Design review of a minibinder against the DUF2642 domain-containing protein from Shouchella

Target sequence: MSNKAEWQLHDPYVYGMLAKQIGTTIGVQTTRGALRGILKAVQPDHLVVEMGGTPFYVRSQQIIWVHPAKVHQAKAQQVKQKN

Starting binder sequence: SNHVTQAEIIEAMDYAMQLAEKELSLDERFDVMEEWFNEHGKGYLESDRKYSMEELKQHVRDFWEAKKAQ

Predicted structure:
């Protein structure tokens, strides 16, 4: 259904938690594949996930799950690096 | 359409995840997929030319083989 209530009403906790995570990196499993990027916006019918500076518009109906994630990088930023 | 779509890019990235599945952890596979996107996939998405899914997958294969040879 194109009823936005299904996203907001049936998944109110997911929707609410995602709104608090705007600006953070998340992983999204979609029906076509997964992506990881910065959550830029949470709309009633889609997410905007920015990967490599490119916004991806992921419809709620195509989302299987969302999880916190980090851009994987060398631990150099958390410990001395540049040996 | 005469442009590569976001859905086609997602499918190409999923293919990269599949190629690396036996050798890399999940986090490492995301890193490889994102690297492909930043180095190549974004260019396909922004191109005025249409590329077939087979062309995209071939470029993903070439990328993965080159990365493995490092």
């Amino acid at each position: 259904m194109s009823n936005k209530a299904e996203w907001q009403l049936h998944d109110p906790y997911v929707y609410g938690m995602l709104a608090k995570q705007i600006g953070t990196t998340i992983g999204v499993q979609t029906t076509r594949g997964a992506l990881r990027g910065i959550l830029k916006a949470v709309q009633p019918d889609h997410l905007v996930v920015e990967m490599g500076g490119t916004p991806f518009y992921v419809r709620s109906q195509q989302i299987i799950w969302v999880h916190p994630a980090k851009v994987h990088q060398a631990k150099a930023q958390q410990v001395k690096q540049k040996n | 359409s005469n442009h590569v779509t976001q859905a086609e890019i997602i499918e190409a990235m999923d293919y990269a995840m599949q190629l690396a599945e036996k050798e890399l952890s999940l986090d490492e596979r995301f890193d490889v997929m994102e690297e492909w996107f930043n180095e190549h996939g974004k260019g396909y998405l922004e191109s005025d030319r249409k590329y077939s899914m087979e062309e995209l997958k071939q470029h993903v294969r070439d990328f993965w083989e080159a990365k493995k040879a490092q």

All structures and binding effects described here are computed rather than measured.

1. Consider I10->Q. Relative to the starting design, predicted affinity for the target is sharply lowered. I10, in binder helix 1, rests against target R32, G33, L35 and F56, whereas the variant cannot be placed reliably on the target. A polar amide probably suits this largely nonpolar patch poorly. The starting design remains the parent, meaning the best design so far, on which each round builds.

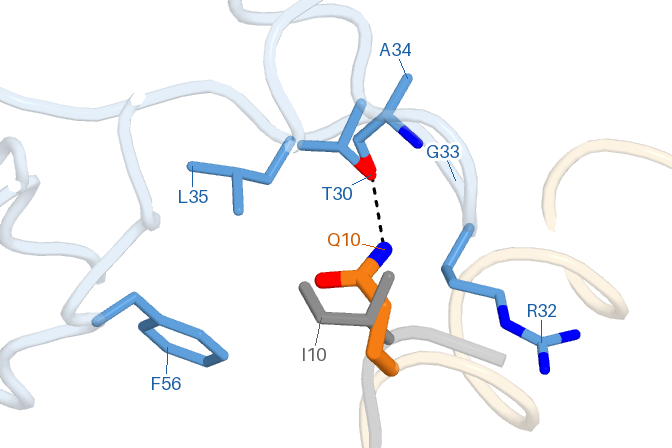
I10->Q beside target R32, G33, L35 and F56, with the old side chain gray, the new one orange and target residues blue. In every panel, a dashed line is a polar contact in that particular model; the text counts only contacts that most of the models share.

2. Under I10->F and E34->W, predicted binding is much worse, and no dependable bound arrangement emerges. In the parent, E34 of helix 2 forms a salt bridge with target R36 and lies against M51. Tryptophan cannot supply that charge, and phenylalanine may fit the I10 site badly. Either could be responsible, and neither is kept.

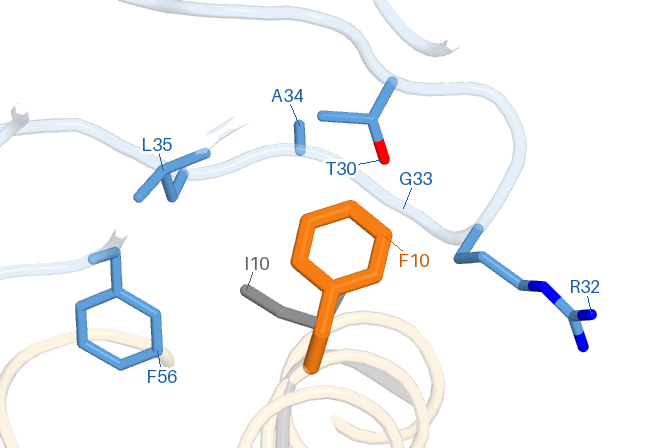
I10->F overlaid on the parent's pose, near target R32, G33, L35 and F56.

3. It seems from the modelling that the L45->H variant binds far less strongly than the parent. L45, in binder helix 2, only grazes target T54, yet the variant has no trustworthy position on the target. So slight a contact does not explain the loss, though leucine may help hold the binder's own fold together. L45 stays.

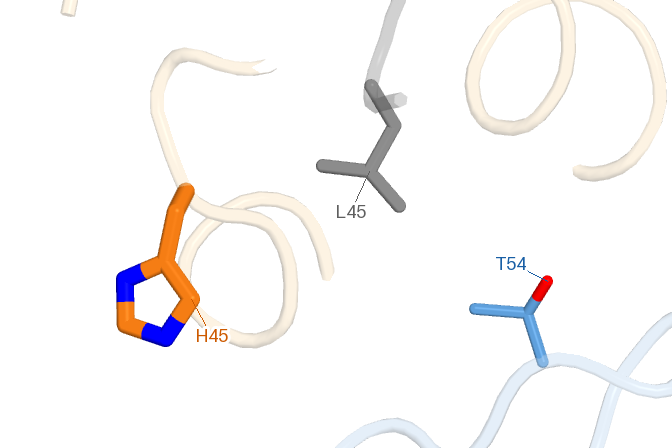
L45->H overlaid on the parent's pose, beside target T54.

4. With I9->A, E11->L and N38->F, the binder is predicted to bind much less tightly. In helix 1, A9 no longer reaches target F56, and L11 touches target R32 without the former salt bridge. In helix 2, F38 brushes target G52 as N38 does, and also Q77, while contact with target M51 passes from binder E34 to M33. The helix 1 losses are plausible causes, but none is isolated. The parent stands.

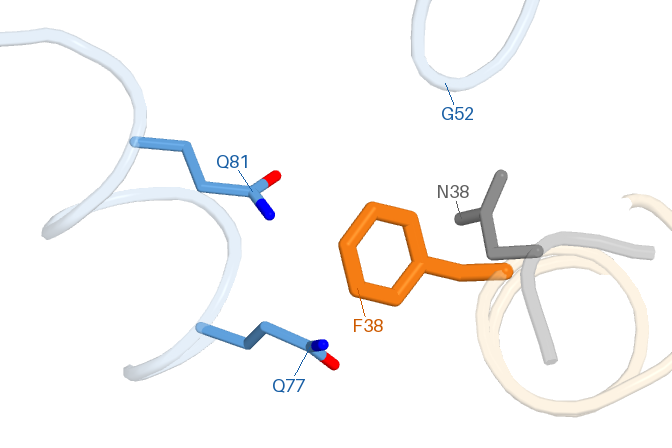
N38->F with target G52, Q77 and Q81.

5. The pair D14->A and K42->M appears highly detrimental to predicted binding. In the parent, D14 of helix 1 lies against target G33, and K42 of helix 2 hydrogen-bonds to the backbone of target G52. The variant yields no convincing complex and is dropped. Alanine has less reach and methionine's side chain cannot donate that bond, so either replacement may contribute.

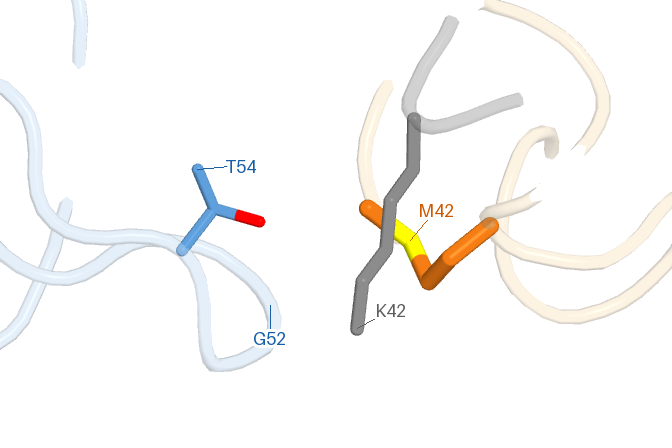
K42->M overlaid on the parent's pose, near target G52 and T54.

6. Consider F37->R. Relative to the parent, computed affinity is greatly lowered. F37, in binder helix 2, sits against target M51, T54 and F56, and with arginine the binder's placement becomes uncertain. The likely problem is a charge pushed onto a mostly hydrophobic surface that suits an aromatic ring. F37 is retained.

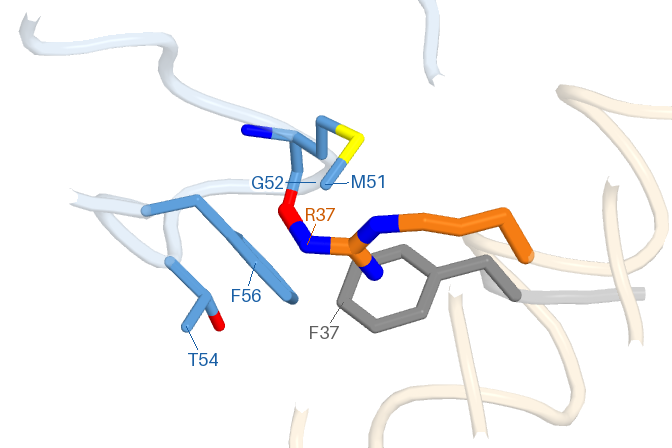
F37->R with target M51, G52, T54 and F56.

7. Under A7->E, predicted binding is better. A7, in binder helix 1, has no consistent contact with the target, while E7 lightly touches target R32. A second acidic group near this arginine, which already pairs with binder E11, may improve the charge match. The gain comes even though binder I10 loses contact with target L35. This variant becomes the parent.

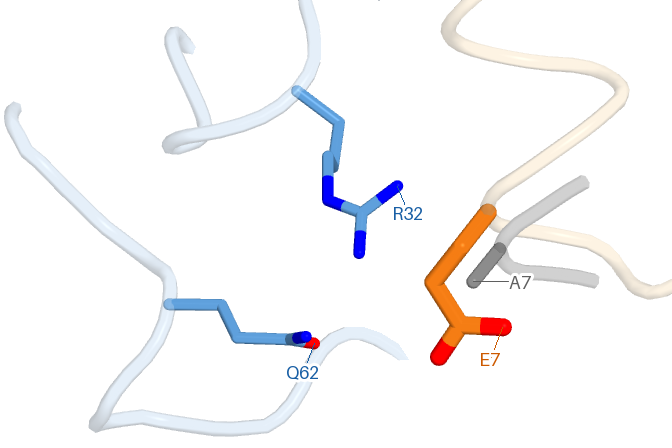
A7->E with target R32 and Q62.

8. It seems that the variant carrying M13->Y and K67->T binds far less strongly than the parent, as modelled. Binder M13, in helix 1, meets target M51, whereas K67, in helix 3, makes no lasting target contact. The variant has no reliable docking. Crowding by the rigid tyrosine ring is a reasonable guess, but an effect of T67 on the fold cannot be excluded. Both replacements are discarded.

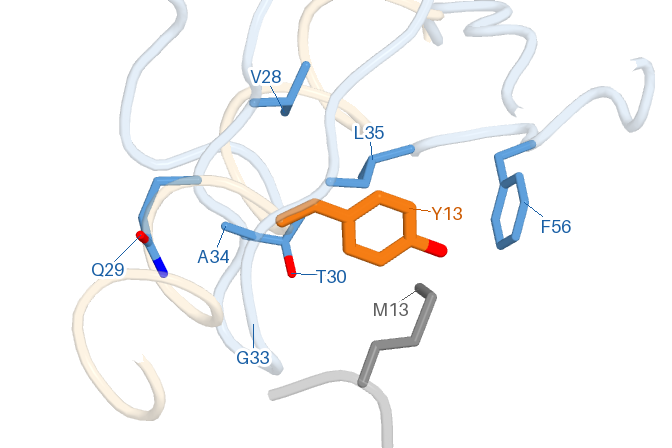
M13->Y overlaid on the parent's pose, near target T30, G33, A34, L35 and F56.

9. With A16->L and H59->D, the binder is expected to bind more tightly. Neither position, in helices 1 and 3 respectively, steadily touches the target before or after. Elsewhere, binder I10 regains target L35, and binder D31 picks up a hydrogen bond to target H72. The benefit may be indirect, through helix packing or overall charge, and cannot be assigned to either replacement. Both pass into the new parent.

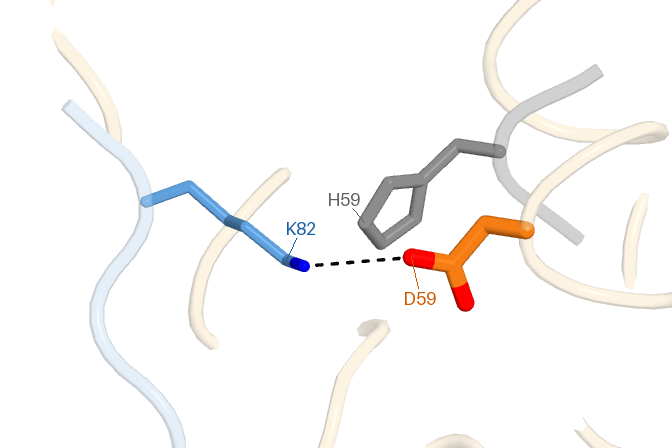
H59->D with target K82.

10. The pair K22->E and D59->N appears inconsequential for predicted binding. These positions in binder helices 1 and 3 remain without stable target contacts. Binder D31 loses its hydrogen bond to target H72, which suggests that this bond is dispensable. The parent is unchanged.

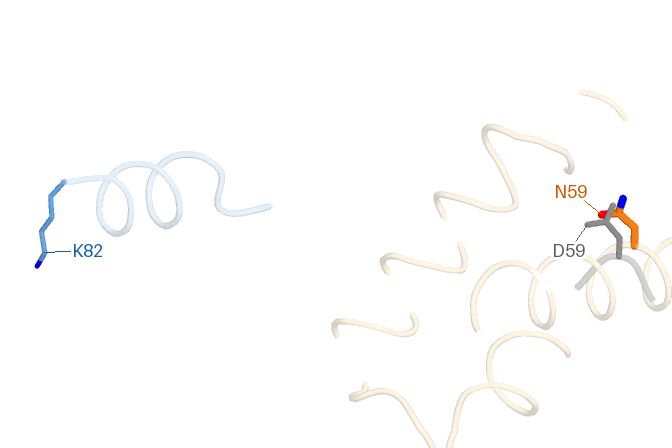
D59->N with target K82.

11. Consider I10->F together with S47->A. Relative to the parent, predicted affinity is steeply lowered. Binder F10 still meets target L35 and F56 but gives up R32 and G33. Binder I9 also loses target F56, and D31 loses its bond to target H72. Position 47, in a binder loop, engages the target in neither form. A poorly fitting ring at position 10 would agree with round 2, although neither round tests it alone. The parent is kept.

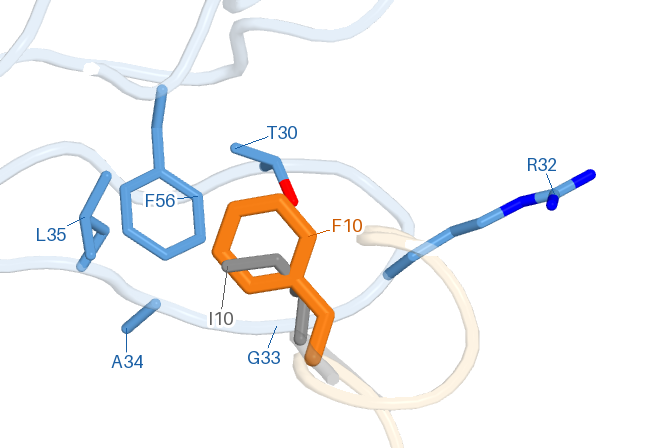
I10->F with target R32, G33, L35 and F56.

12. Under G43->I, modelled binding is essentially unaffected. Neither glycine nor isoleucine at this position in binder helix 2 holds a contact with the target, so the added bulk seems tolerated without contributing to the interface. The parent keeps G43.

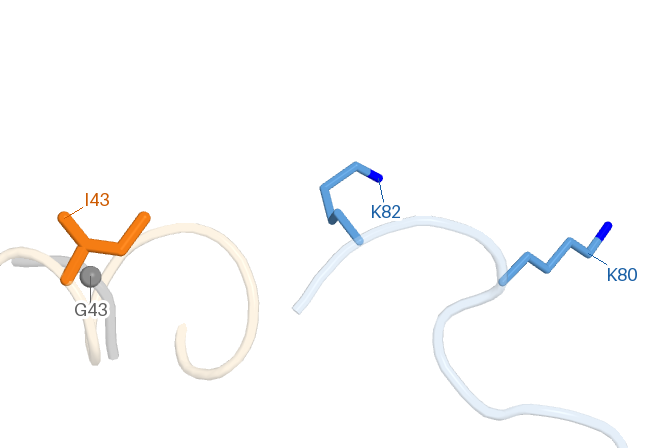
G43->I with target K80 and K82.

13. It seems from the prediction that the F30->W variant binds about as strongly as the parent. F30, in binder helix 2, covers target A34, L35 and R36 and also reaches H67. W30 preserves all but the H67 contact. Either aromatic ring apparently serves on this stretch of target strand, and F30 stays.

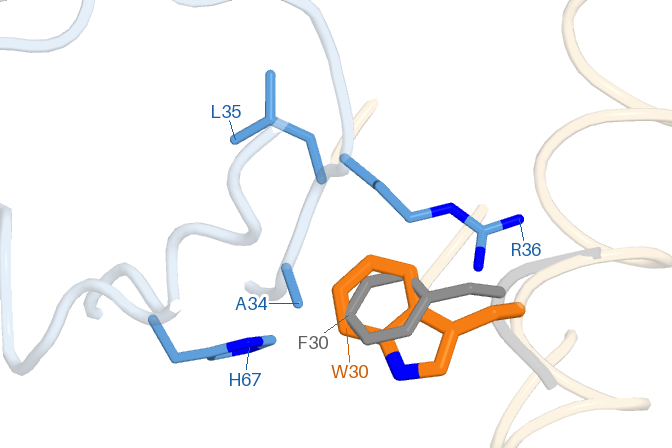
F30->W with target A34, L35, R36 and H67.

14. With E23->D, L26->E and M33->A, the binder is predicted to bind more tightly. Binder positions 23, in helix 1, and 26, in helix 2, have no regular target partner in either form. Shortening M33, also in helix 2, removes glancing contacts with target A34 and L35. Binder M17 now settles against A34, while I10 loses L35. The smaller alanine may make room for M17, but the round does not separate the replacements. All three are carried forward in the new parent.

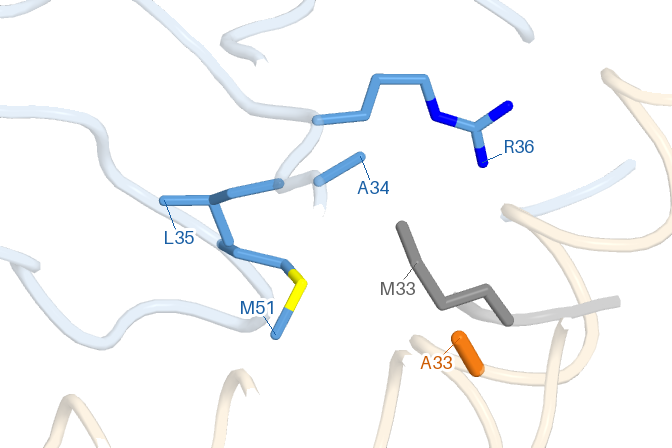
M33->A with target A34, L35, R36 and M51.

15. Q6->R appears detrimental to computed binding. Q6, in binder helix 1, hydrogen-bonds to the backbone of target P55 and Y57 and leans on F56. R6 keeps the P55 bond and F56 contact but merely rests against Y57, and binder I10 recovers target L35. Glutamine's amide both donates and accepts hydrogen bonds, which suits an exposed strand edge. Arginine's side chain only donates, which probably accounts for the loss. Q6 is retained.

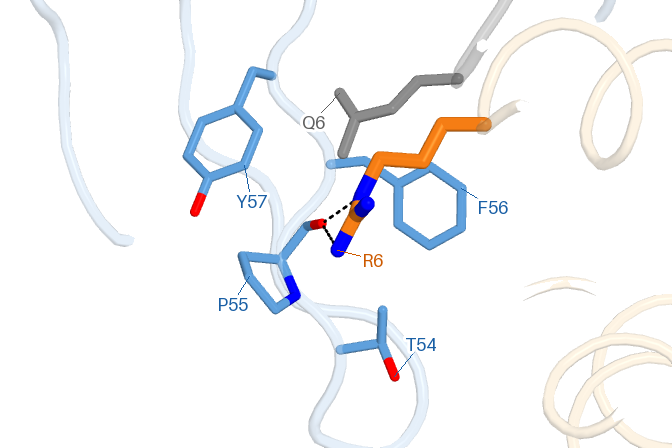
Q6->R with target T54, P55, F56 and Y57.

16. Consider Q6->H with D31->E. Relative to the parent, expected affinity is greatly lowered. Binder H6 touches target F56 but makes neither backbone bond. In helix 2, E31 only skims target R36 and H72, losing the salt bridge that D31 makes to R36, and binder D27 switches from target K70 to R36. Binder I9 and M17 lose target F56 and A34 respectively, though I10 regains L35. Both replacements remove polar contacts that depend on geometry, so both may contribute. Neither is kept.

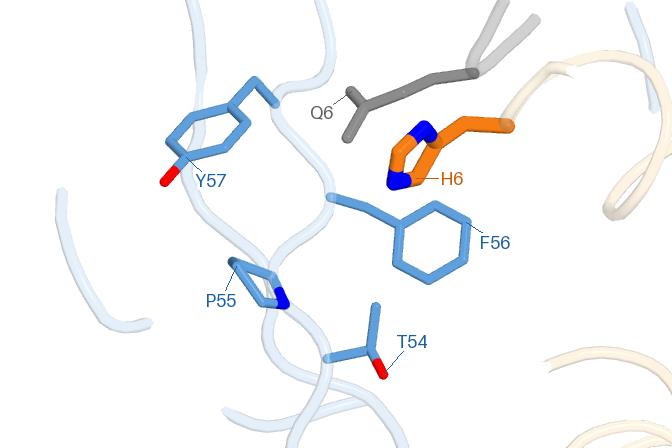
Q6->H with target T54, P55, F56 and Y57.

17. Under Q6->W and I10->L, predicted binding is far worse, with no well-defined complex. Tryptophan cannot reproduce the paired bonds from binder Q6 to target P55 and Y57. Leucine stays hydrophobic but branches differently from I10, which fits against target R32, G33 and F56. Their separate effects are unknown, and the parent stands.

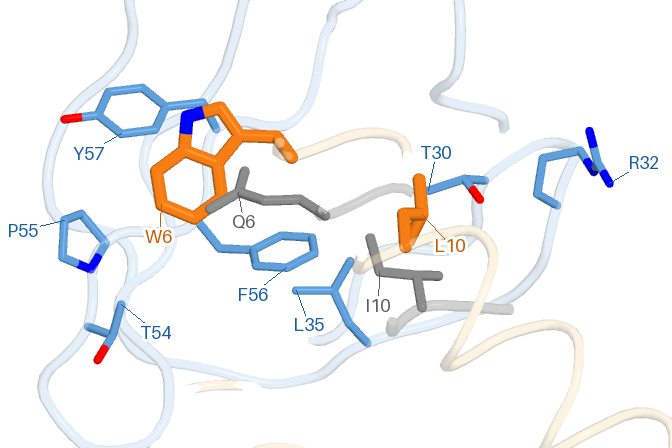
Q6->W and I10->L with target R32, L35, P55, F56 and Y57.

18. It seems that the E39->D variant binds about as strongly as the parent in the computation. Neither acid at this position in binder helix 2 keeps a target contact. The salt bridge from binder D27 to target K70 disappears at no evident cost, suggesting that it matters little. The replacement is not adopted.

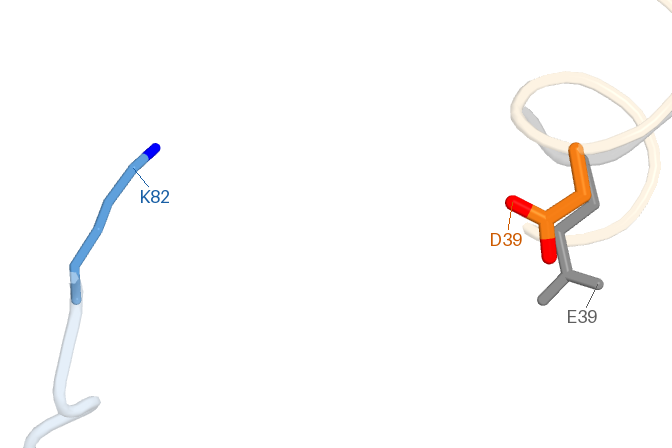
E39->D with target K82.

The best design overall comes from round 14 and is predicted to bind far better than the start, with a confidently modelled interface. It carries A7->E, A16->L, E23->D, L26->E, M33->A and H59->D.

Final binder sequence: SNHVTQEEIIEAMDYLMQLAEKDLSEDERFDVAEEWFNEHGKGYLESDRKYSMEELKQDVRDFWEAKKAQ

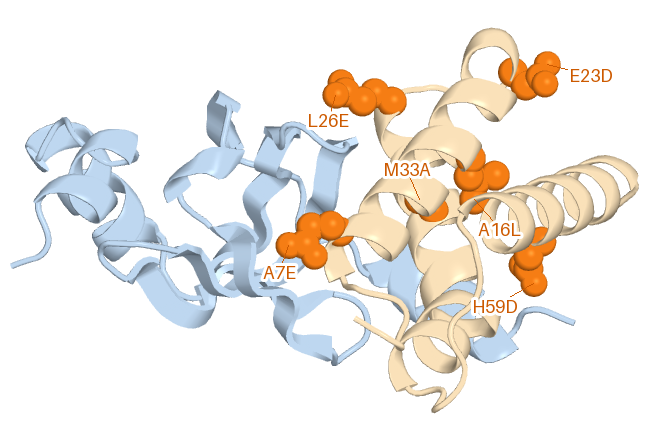
The whole final complex, with the target pale blue, the binder pale orange and side chains that differ from the start as orange spheres.

The predictions favor a binder that lays helices 1 and 2 against the target's strands, with hydrophobic side chains around target F56 and M51. Binder I10 and F37 have the clearest support, since a polar or charged replacement at either is enough for a large predicted loss. I9 and M13 extend this patch, although they are tested only alongside other replacements. Binder position 30 accepts phenylalanine or tryptophan over target A34, L35 and R36.

Around that core, the predictions favor glutamine at binder position 6 to pair with the backbone of target P55 and Y57. They also favor acids facing the target's arginines, with binder E7 and E11 at R32, and D31 and E34 at R36. The modelled gains come from the rim and from positions with little or no direct contact, so the replacements of rounds 9 and 14 are best kept as sets.

The predictions argue against glutamine at binder position 10 and probably phenylalanine too, arginine at 37, and any replacement at 6 that gives up a backbone bond. Sets that remove the salt bridges of binder E11, D31 or E34 also fare badly, as does the joint replacement of D14 and K42. Light contact does not make a position safe to change: binder L45 hardly meets the target, yet histidine there sharply lowers predicted binding.